Target, a bacterial nucleotidyltransferase: MAARIPVDRARIAEFCRRHHIRRLALFGSVLRDDFRPDSDVDVLVEFEPGRTPGLAFFSMQDELSELLGRRVDLNTPGDLSRYFRDEVLREAENQYVAA
Starting design, an antibody Fv with a heavy and a light chain: VH: QVQLVQSGAEVKKPGSSVKVSCKASGYTSTSSAAHWVRQAPGQGLEWIGYIFVSTGYAEYNQKFKDKATITADESTNTAYMELSSLRSEDTAVYYCARVDGDDMYWGQGTLVTVSS VL: DIQMTQSPSTLSASVGDRVTITCSASSSVNYVHWYQQKPGKAPKLLIYTTSNLQSGVPARFSGSGSGTEFTLTISSLQPDDFATYYCHQFKRLPRTFGQGTKVEVK

Predicted starting complex, target first:
Amino acid sequence: MAARIPVDRARIAEFCRRHHIRRLALFGSVLRDDFRPDSDVDVLVEFEPGRTPGLAFFSMQDELSELLGRRVDLNTPGDLSRYFRDEVLREAENQYVAA
Amino acid sequence: QVQLVQSGAEVKKPGSSVKVSCKASGYTSTSSAAHWVRQAPGQGLEWIGYIFVSTGYAEYNQKFKDKATITADESTNTAYMELSSLRSEDTAVYYCARVDGDDMYWGQGTLVTVSS
Amino acid sequence: DIQMTQSPSTLSASVGDRVTITCSASSSVNYVHWYQQKPGKAPKLLIYTTSNLQSGVPARFSGSGSGTEFTLTISSLQPDDFATYYCHQFKRLPRTFGQGTKVEVK
Repeated sequence: MAARIPVDRARIAEFCRRHHIRRLALFGSVLRDDFRPDSDVDVLVEFEPGRTPGLAFFSMQDELSELLGRRVDLNTPGDLSRYFRDEVLREAENQYVAA
Repeated sequence: QVQLVQSGAEVKKPGSSVKVSCKASGYTSTSSAAHWVRQAPGQGLEWIGYIFVSTGYAEYNQKFKDKATITADESTNTAYMELSSLRSEDTAVYYCARVDGDDMYWGQGTLVTVSS
Repeated sequence: DIQMTQSPSTLSASVGDRVTITCSASSSVNYVHWYQQKPGKAPKLLIYTTSNLQSGVPARFSGSGSGTEFTLTISSLQPDDFATYYCHQFKRLPRTFGQGTKVEVK
């Protein structure tokens, strides 16, 4: 397991179904040896087509922080720097993928 | 429609404590956080922290970790913030805010005045 | 902490003027929210995620920017727009606001 935090896949799946998320993945330091106790957890989400939330996105960030017991930096692919996006999409470790 | 109602204004002496409440009505989601923000007279906005009312999970601005204690009562959909060891620089309006769907709601604010 | 610095702190303007307020972050953030606040009232969300107008906000308001530099523009100032405006980041905790820009009658 590459993630440096415990992840309850069942709770993550329920969260994703409620919020119309088709993919949720971890990336960044949480997957590496330089992850610290005070590090934020970088999370990537992709929404079902036409289901991207507006302001509710930030409520999801807070909710996911509670779920993971850690501060979450929630990102869509479009939020990622174009210089890093392809690398992040390749290296991210999926926690949920819709069927 | 969502409505956030805060407890009334308080006048307190230095060294005492105060507990501010924020009751939500018409709120359809229990999974969003209740945020606390303060504004000292003539000053800008400062984020204090948040709590999930359903679980009691809270996060704090480090600046306020020894000043504020945020709690909640799920049965009444009410968030609370207690300020301890009050000093004159704690005089401010304290706001609560919550998101429901794609809309943001604010309480009316609670003025806490600390004076001898 | 990410410091958010607004410019100008105070702006004198007349009805019909184009008003521009800037917000500079001490390190890169993804986006900002913009709030309007009138004396004695709670803040009101105007723009979320840098450029999206909140429901009920007039089209004369717009937002732009990325990275460390963000702008709120009022294309033709109306009497209802004399207020204080705040930018807000929440990429990193603690969430921080700019110090505010007061738009007042010239």

Nothing here has been tested at the bench: the structures are modelled, and every effect on binding is a prediction. Residues are numbered sequentially along each chain as shown, not by an antibody scheme.

The site on the target mixes three characters. A helix carries the greasy residues Leu55 and Phe58, then a run of acids: Asp62, Glu63 and Glu66. Beside it lie Arg71, Asp73, Asn75 and Asp79, and the loop residue Gly54 exposes its backbone.

In the starting model, heavy-chain Val99 and Met104 rest against Leu55, while heavy-chain Asp102 hydrogen-bonds to the backbone of Gly54, Leu55 and Ala56. Heavy-chain Tyr50 and Phe52 cover the acids. Light-chain His33 and Phe90 sit on Phe58, light-chain Lys91 forms a salt bridge with Asp73, and light-chain Arg95 forms one with Asp62. This design is the first incumbent. Each mutant is compared with the incumbent of the moment and replaces it only if the model clearly prefers it.

## Trial 1: heavy-chain Ala33→Pro

Problem: The mutation Ala33→Pro sits in the first heavy-chain loop (CDR-H1) and swaps one small nonpolar residue for a slightly larger one. What does it do to predicted binding?

Solution: Predicted affinity stays about level, so the incumbent is kept. Ala33 only grazes the target's Asp62, whereas Pro33 lies against it, and light-chain His33 newly reaches Leu55. These modest gains in contact do not translate into a better prediction, and the contacts do not say why.

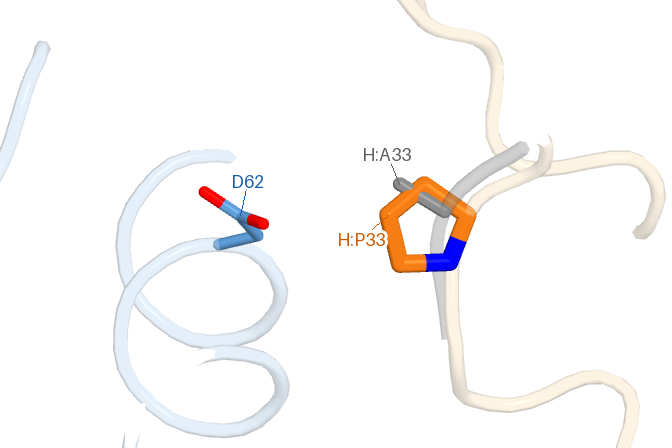
Heavy-chain Ala33→Pro beside the target's Asp62, with the old side chain in gray, the new one in orange and the target residue in blue. The close-ups each come from a single predicted structure, whose polar contacts are dashed; some don't hold up in repeat predictions, and the text doesn't count them.

## Trial 2: light-chain Arg95→Tyr

Problem: In the third light-chain loop (CDR-L3), Arg95→Tyr trades a positive charge for an aromatic ring with a hydroxyl. Is the trade worthwhile?

Solution: The mutant is more likely to bind, by the model, and becomes the incumbent. Arg95 has a salt bridge with Asp62. Tyr95 gives that up but lies against Asp62 and hydrogen-bonds to both Asp62 and Arg71, and heavy-chain Tyr50 gains a hydrogen bond to Asp62. A likely reason is charge: neutral Tyr can partner an acid and a base side by side, while Arg would be repelled by Arg71.

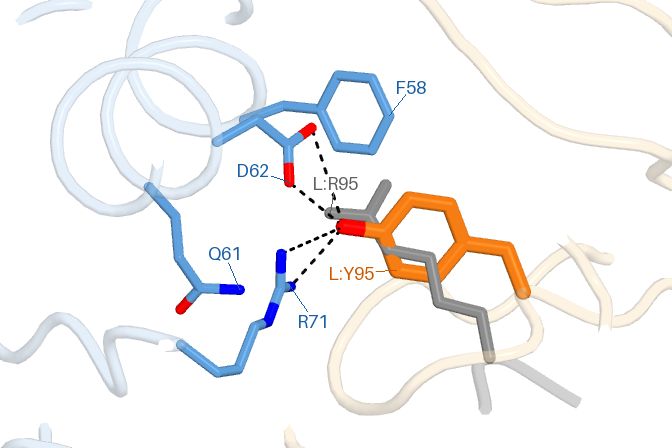
Light-chain Arg95→Tyr, with the target's Phe58, Gln61, Asp62 and Arg71.

## Trial 3: heavy-chain Asp103→Leu

Problem: Asp103→Leu, in the third heavy-chain loop (CDR-H3), replaces an acid with a greasy side chain in the neighborhood of the target's Leu55. Does the grease help?

Solution: The mutation is predicted to impair binding, and the incumbent stays. Neither Asp103 nor Leu103 does more than brush Leu55, so the contacts leave the loss unexplained.

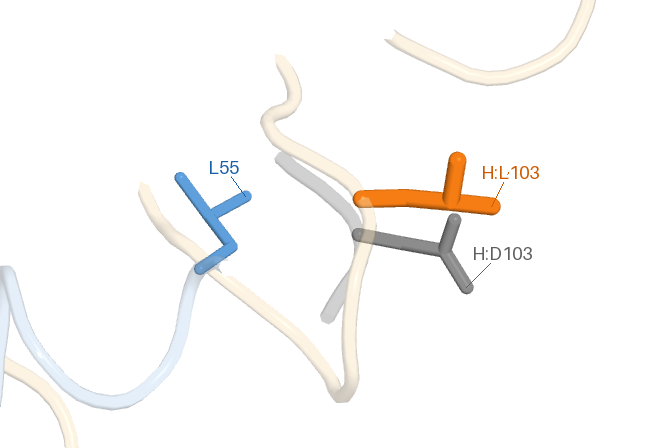
Heavy-chain Asp103→Leu near the target's Leu55.

## Trial 4: heavy-chain Val99→Ile + light-chain Phe90→Met

Problem: Two mutations arrive together. Val99→Ile lengthens a greasy side chain in CDR-H3, and Phe90→Met replaces a ring with a flexible chain in CDR-L3. How does the pair fare?

Solution: The modelled interface improves greatly, and this mutant is the new incumbent. Val99 touches Leu55 and Phe58; Ile99 concentrates on Leu55. Met90 stays against Phe58, as Phe90 does, and its backbone adds a hydrogen bond to Gln61. Elsewhere, the backbone of heavy-chain Gly101 bonds to that of Ala56, and light-chain Tyr31 and Thr49 join the cluster around Phe58. Better coverage of the greasy patch is a plausible reason, but the pair does not reveal which mutation matters more.

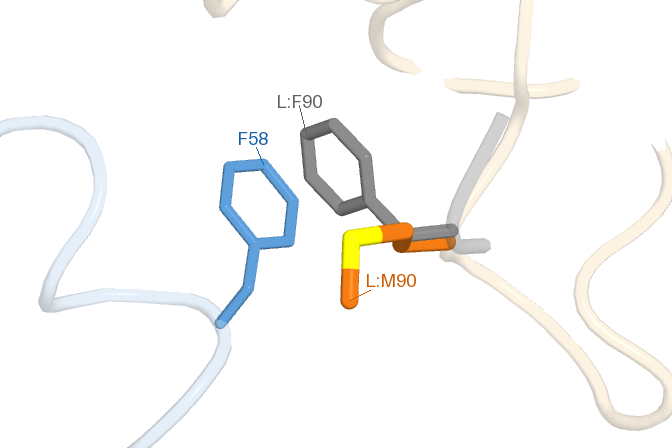
Light-chain Phe90→Met against the target's Phe58.

## Trial 5: heavy-chain Ser32→Arg

Problem: Ser32→Arg puts a long, positive side chain in CDR-H1, facing a helix rich in acids. Does the added charge pay?

Solution: Predicted affinity decreases, so the incumbent remains. Ser32 merely skims the target's Ser59. Arg32 does find a salt bridge with Glu63, but it also comes close to Arg18, another positive charge. That repulsion may cost more than the salt bridge returns.

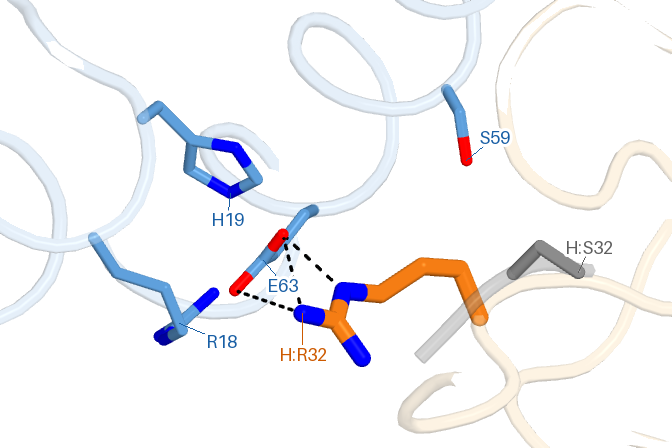
Heavy-chain Ser32→Arg, with the target's Arg18, His19, Ser59 and Glu63.

## Trial 6: light-chain Leu93→Arg

Problem: Leu93→Arg places a positive charge in CDR-L3, where the target offers both acids and Arg71. Which influence prevails?

Solution: Neither, by the model: predicted binding is nearly unchanged, and the incumbent is kept. Leu93 rests on Arg71. Arg93 does too, while adding a salt bridge with Asp62 and hydrogen bonds to Ser65 and the backbone of Val72. Heavy-chain His35 and Tyr57 also gain contacts. Light-chain Tyr95, however, loses its packing against Asp62 and its hydrogen bond to Arg71. The new polar contacts probably just offset those lost.

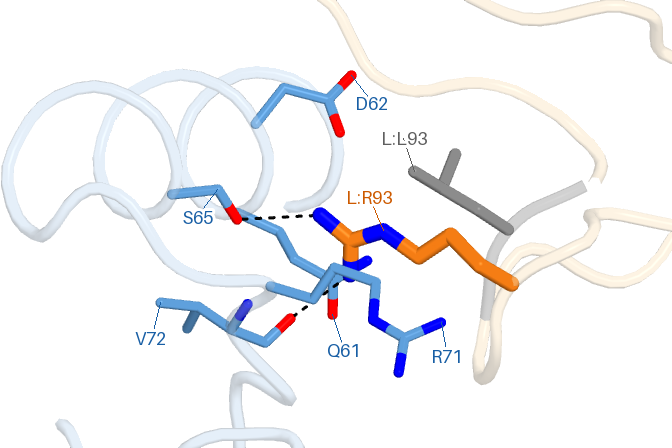
Light-chain Leu93→Arg, with the target's Gln61, Asp62, Ser65, Arg71 and Val72.

## Trial 7: heavy-chain Ile99→Thr

Problem: Ile99→Thr keeps a branched side chain in CDR-H3 but makes it smaller and more polar. Can a hydroxyl stand in for grease here?

Solution: The mutant is much less likely to bind, by the model, and the incumbent stands. Ile99 lies on Leu55. Thr99 still touches Leu55 and even hydrogen-bonds to Ser59, while light-chain Lys91 gains a hydrogen bond to Asn75; light-chain Thr49 lets go of Phe58. The likely reason is polarity: Thr offers less greasy surface to Leu55, and the extra hydrogen bonds do not make up for it.

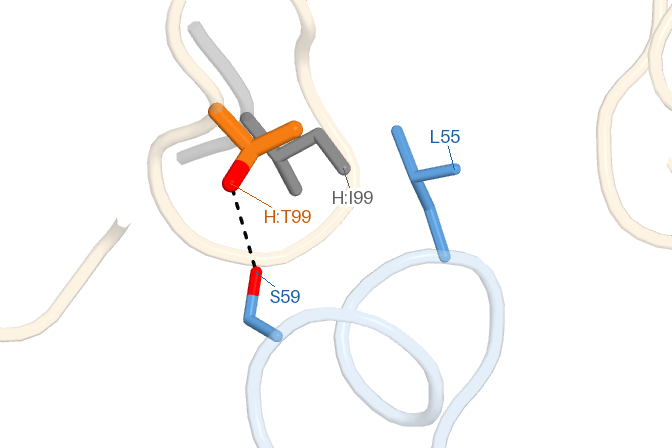
Heavy-chain Ile99→Thr, with the target's Leu55 and Ser59.

## Trial 8: heavy-chain Ala34→Ile + heavy-chain Asp102→Asn

Problem: Ala34→Ile enlarges a residue in CDR-H1, and Asp102→Asn removes a negative charge in CDR-H3 while keeping size and polarity similar. What is the joint effect?

Solution: The model sees almost no difference, and the incumbent is retained. Residue 34 has no lasting contact with the target in either form. Asn102 keeps what Asp102 has: hydrogen bonds to the backbone of Gly54, Leu55 and Ala56, and packing against Gly54. This suggests that polarity matters more than charge at 102, although two opposing effects could also cancel.

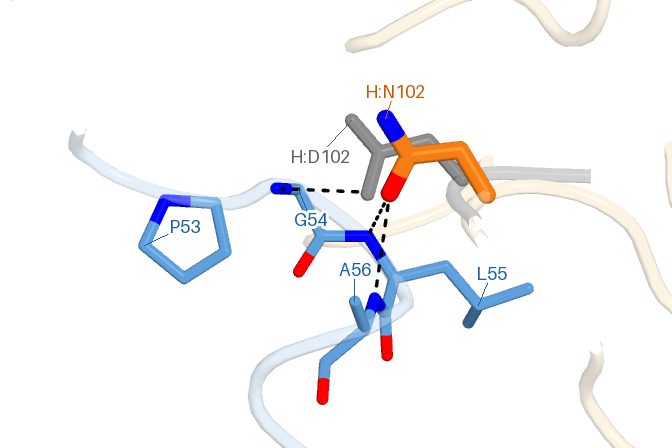
Heavy-chain Asp102→Asn, with the target's Pro53, Gly54, Leu55 and Ala56.

## Trial 9: heavy-chain Thr55→Tyr + light-chain His33→Leu

Problem: Thr55→Tyr adds a large ring to the second heavy-chain loop (CDR-H2), and His33→Leu makes a position in the first light-chain loop (CDR-L1) greasier. Do they help together?

Solution: Together they are predicted to impair binding, and the incumbent holds. Thr55 scarcely meets Glu66, while Tyr55 covers Glu63 and Glu66 and hydrogen-bonds to Glu63. At light-chain 33, both His and Leu sit on Phe58. The contacts look no poorer, so they do not explain the loss, nor can it be assigned to either mutation.

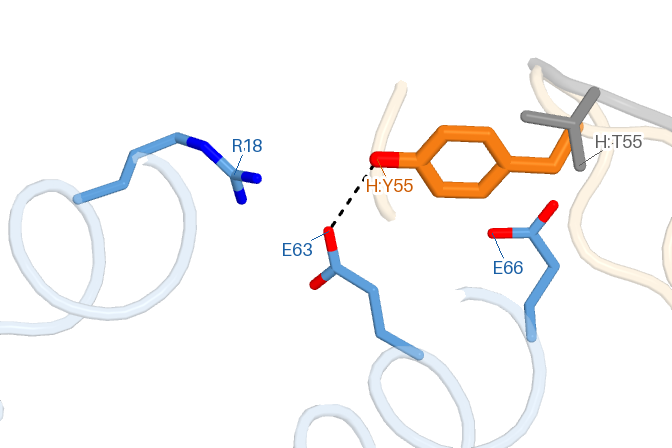
Heavy-chain Thr55→Tyr, with the target's Arg18, Glu63 and Glu66.

## Trial 10: heavy-chain Ile99→Ser

Problem: Ile99→Ser shrinks the CDR-H3 side chain further than Thr does and leaves it polar. What follows?

Solution: A large drop in predicted affinity follows, and the incumbent is unchanged. Ile99's packing on Leu55 dwindles to faint contact with Leu55 and Ser59, and light-chain Tyr95 loses its packing on Asp62. As with Thr, the probable cause is too little greasy surface against Leu55.

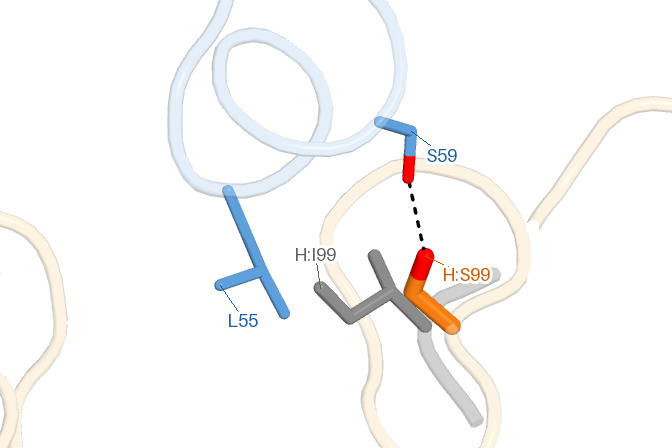
Heavy-chain Ile99→Ser, with the target's Leu55 and Ser59.

## Trial 11: light-chain Lys91→Asn

Problem: Lys91→Asn, in CDR-L3, shortens the side chain and removes its positive charge. How much depends on that charge?

Solution: A great deal, it seems: the modelled interface deteriorates sharply, and the incumbent stays. Lys91 makes a salt bridge with Asp73; Asn91 has only slight contact with Gln61 and Asp73. Neutral Asn cannot form a salt bridge, which probably accounts for much of the loss.

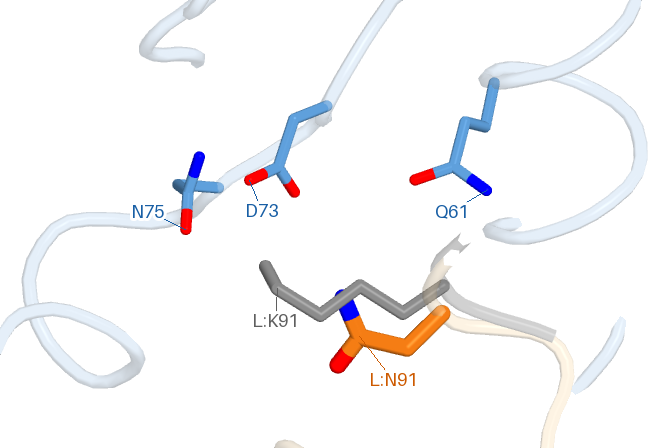
Light-chain Lys91→Asn, with the target's Gln61, Asp73 and Asn75.

## Trial 12: heavy-chain Gly101→Ser + light-chain Tyr31→Ile

Problem: Gly101→Ser adds a small side chain in CDR-H3, and Tyr31→Ile removes a ring and its hydroxyl in CDR-L1. Does the interface tolerate both?

Solution: Not well: the mutant is less likely to bind, by the model, and is set aside. Gly101's backbone bond to the backbone of Ala56 gives way to slight contact with Leu55 and Ala56. Tyr31 touches Phe58 and Asp79 and hydrogen-bonds to Asp79; Ile31 keeps only Phe58. Heavy-chain Ile99 reaches Ser59, and light-chain Asn30 bonds to the backbone of Asp79, without rescuing the prediction. Ile's inability to hydrogen-bond through its side chain may contribute, but the two mutations are not separated.

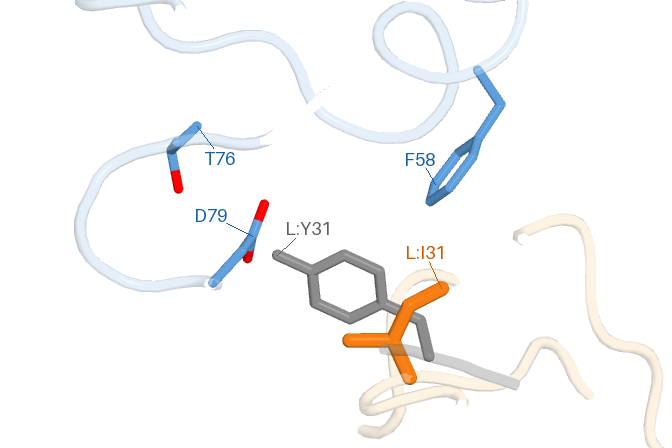
Light-chain Tyr31→Ile, with the target's Phe58, Thr76 and Asp79.

## Trial 13: heavy-chain Tyr50→Gly + light-chain Asn30→Asp

Problem: Tyr50→Gly strips a ring from CDR-H2, and Asn30→Asp adds a negative charge to CDR-L1. What do they do jointly?

Solution: Predicted binding is severely impaired, and the incumbent remains. Tyr50 covers Asp62; Asn30 hydrogen-bonds to Asn75 and rests on Asp79. The model places neither replacement reliably, so their new contacts are unknown. Asp30's negative charge may be unwelcome near Asp79, but how the loss divides between the two positions cannot be told.

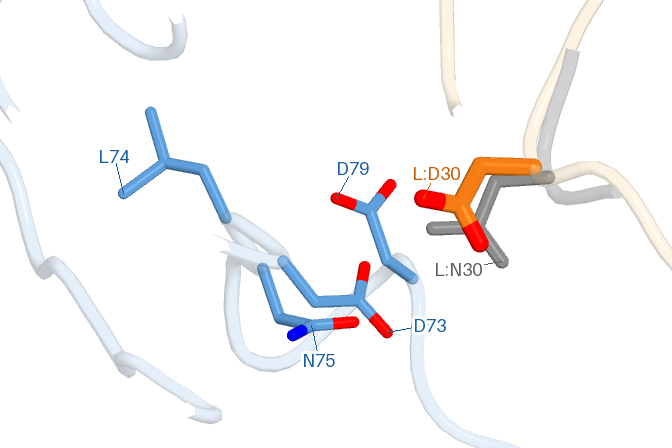
Light-chain Asn30→Asp, with the target's Asp73, Leu74, Asn75 and Asp79.

## Trial 14: light-chain Tyr31→Gly + light-chain Leu93→Phe

Problem: Tyr31→Gly removes a whole side chain from CDR-L1, while Leu93→Phe adds a ring in CDR-L3. Can one compensate for the other?

Solution: Apparently not: predicted affinity falls heavily, and the incumbent is kept. Tyr31's contacts with Phe58 and Asp79 vanish, while Phe93 stays on Arg71 as Leu93 does. Light-chain Thr49 leaves Phe58, and Tyr95 drops its hydrogen bond to Arg71. Gains appear at heavy-chain Tyr57 and Glu59 and light-chain Lys91. Losing Tyr31's aromatic and polar contacts is the likelier cause, though the pair does not prove it.

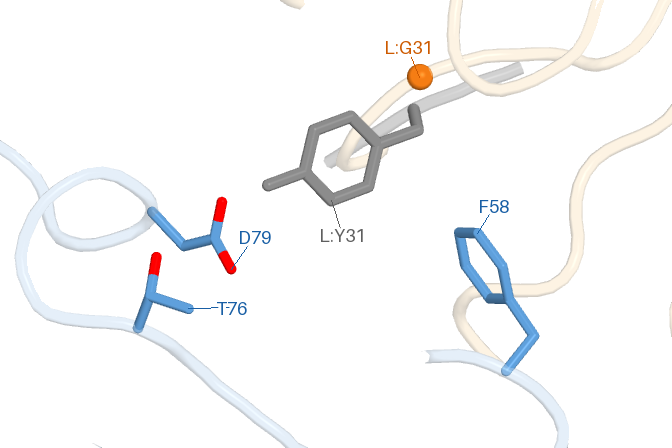
Light-chain Tyr31→Gly, with the target's Phe58, Thr76 and Asp79.

## Trial 15: heavy-chain Ala33→Pro

Problem: The CDR-H1 mutation Ala33→Pro returns, now on an incumbent carrying heavy-chain Ile99 and light-chain Met90 and Tyr95. Does the new setting alter its effect?

Solution: It does. The mutant is predicted to improve binding and becomes the incumbent. Ala33 has no lasting contact here, and Pro33 just meets Ser59 and Asp62. The clearer change is next door, where heavy-chain Ser32 gains a hydrogen bond to Ser59. That bond may help, but the contacts do not fully explain why the same mutation is neutral in the earlier setting.

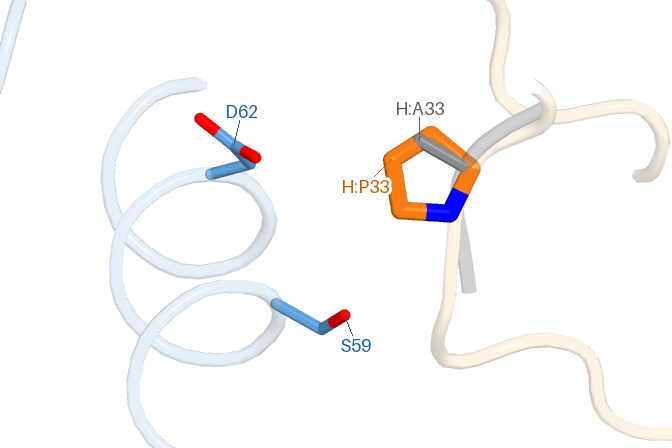
Heavy-chain Ala33→Pro, with the target's Ser59 and Asp62.

## Trial 16: heavy-chain Phe52→Ile + heavy-chain Asp102→Arg

Problem: Phe52→Ile replaces a ring in CDR-H2, and Asp102→Arg reverses a charge and adds bulk in CDR-H3. How does the pair perform?

Solution: Predicted affinity decreases, so the incumbent stays. Phe52 covers Asp62 and Glu63; Ile52 shifts to Glu66. Asp102 hydrogen-bonds to the backbone of Gly54 and Leu55 and rests on Gly54, whereas Arg102 bonds only to the backbone of Thr52. Heavy-chain Pro33 settles on Ser59, but Ser32 and Thr55 lose their hydrogen bonds to Ser59 and Glu66. Arg's greater size may prevent it from replacing Asp102's contacts; the share owed to Phe52 is unknown.

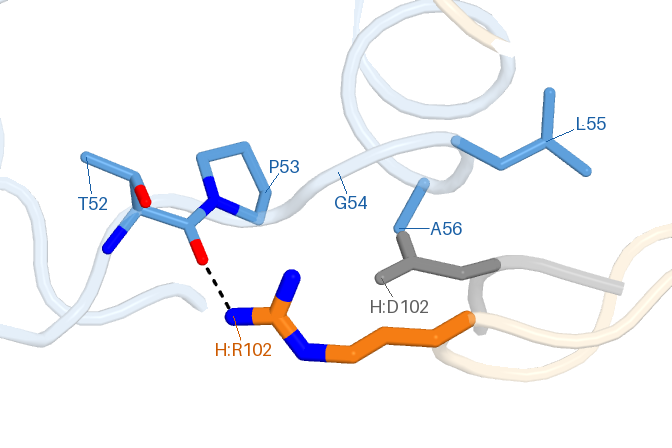
Heavy-chain Asp102→Arg, with the target's Thr52, Pro53, Gly54, Leu55 and Ala56.

## The final design

The overall best is the mutant from Trial 15. It carries heavy-chain Ala33→Pro and Val99→Ile and light-chain Phe90→Met and Arg95→Tyr, and its predicted binding is far better than that of the starting design.

Final design: VH: QVQLVQSGAEVKKPGSSVKVSCKASGYTSTSSPAHWVRQAPGQGLEWIGYIFVSTGYAEYNQKFKDKATITADESTNTAYMELSSLRSEDTAVYYCARIDGDDMYWGQGTLVTVSS VL: DIQMTQSPSTLSASVGDRVTITCSASSSVNYVHWYQQKPGKAPKLLIYTTSNLQSGVPARFSGSGSGTEFTLTISSLQPDDFATYYCHQMKRLPYTFGQGTKVEVK

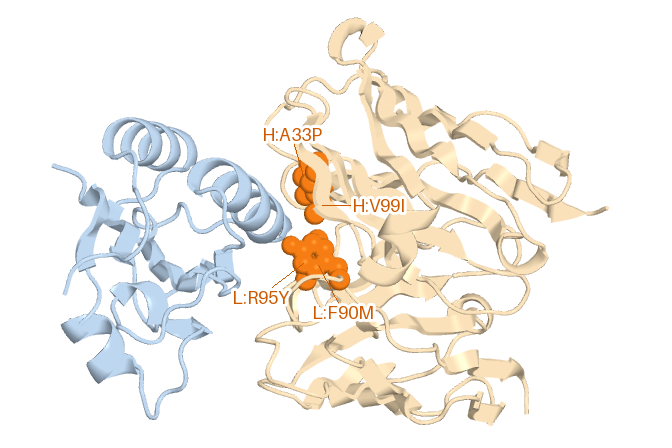
The whole final complex, with the target in pale blue, the binder in pale orange and the side chains that differ from the start as orange spheres.

## What this target wants from a binder

The predictions favor a greasy side chain at heavy-chain 99, against Leu55: both Thr and Ser there are heavily penalized. Ile's advantage over Val is less certain, because it arrives together with light-chain Met90, which sits on Phe58.

Light-chain 91 needs a positive charge for Asp73, and light-chain 95 favors Tyr, which serves Asp62 and Arg71 together. Heavy-chain 102 suits a compact polar residue that can bond to the backbone around Gly54; Asn appears tolerated, while Arg fails in company with another mutation.

More tentatively, light-chain Tyr31 and heavy-chain Tyr50 look worth keeping, since every mutant lacking either does worse, though always with a second mutation present. Heavy-chain 33 favors Pro only in the later setting. Light-chain 93 accepts Leu or Arg about equally.

The predictions advise against a positive charge at heavy-chain 32, near Arg18, and against Leu at heavy-chain 103, for reasons that remain unclear. They also caution against counting a new contact as a gain in itself: Thr99 and Arg32 on the heavy chain both add one, and both are predicted to bind less well.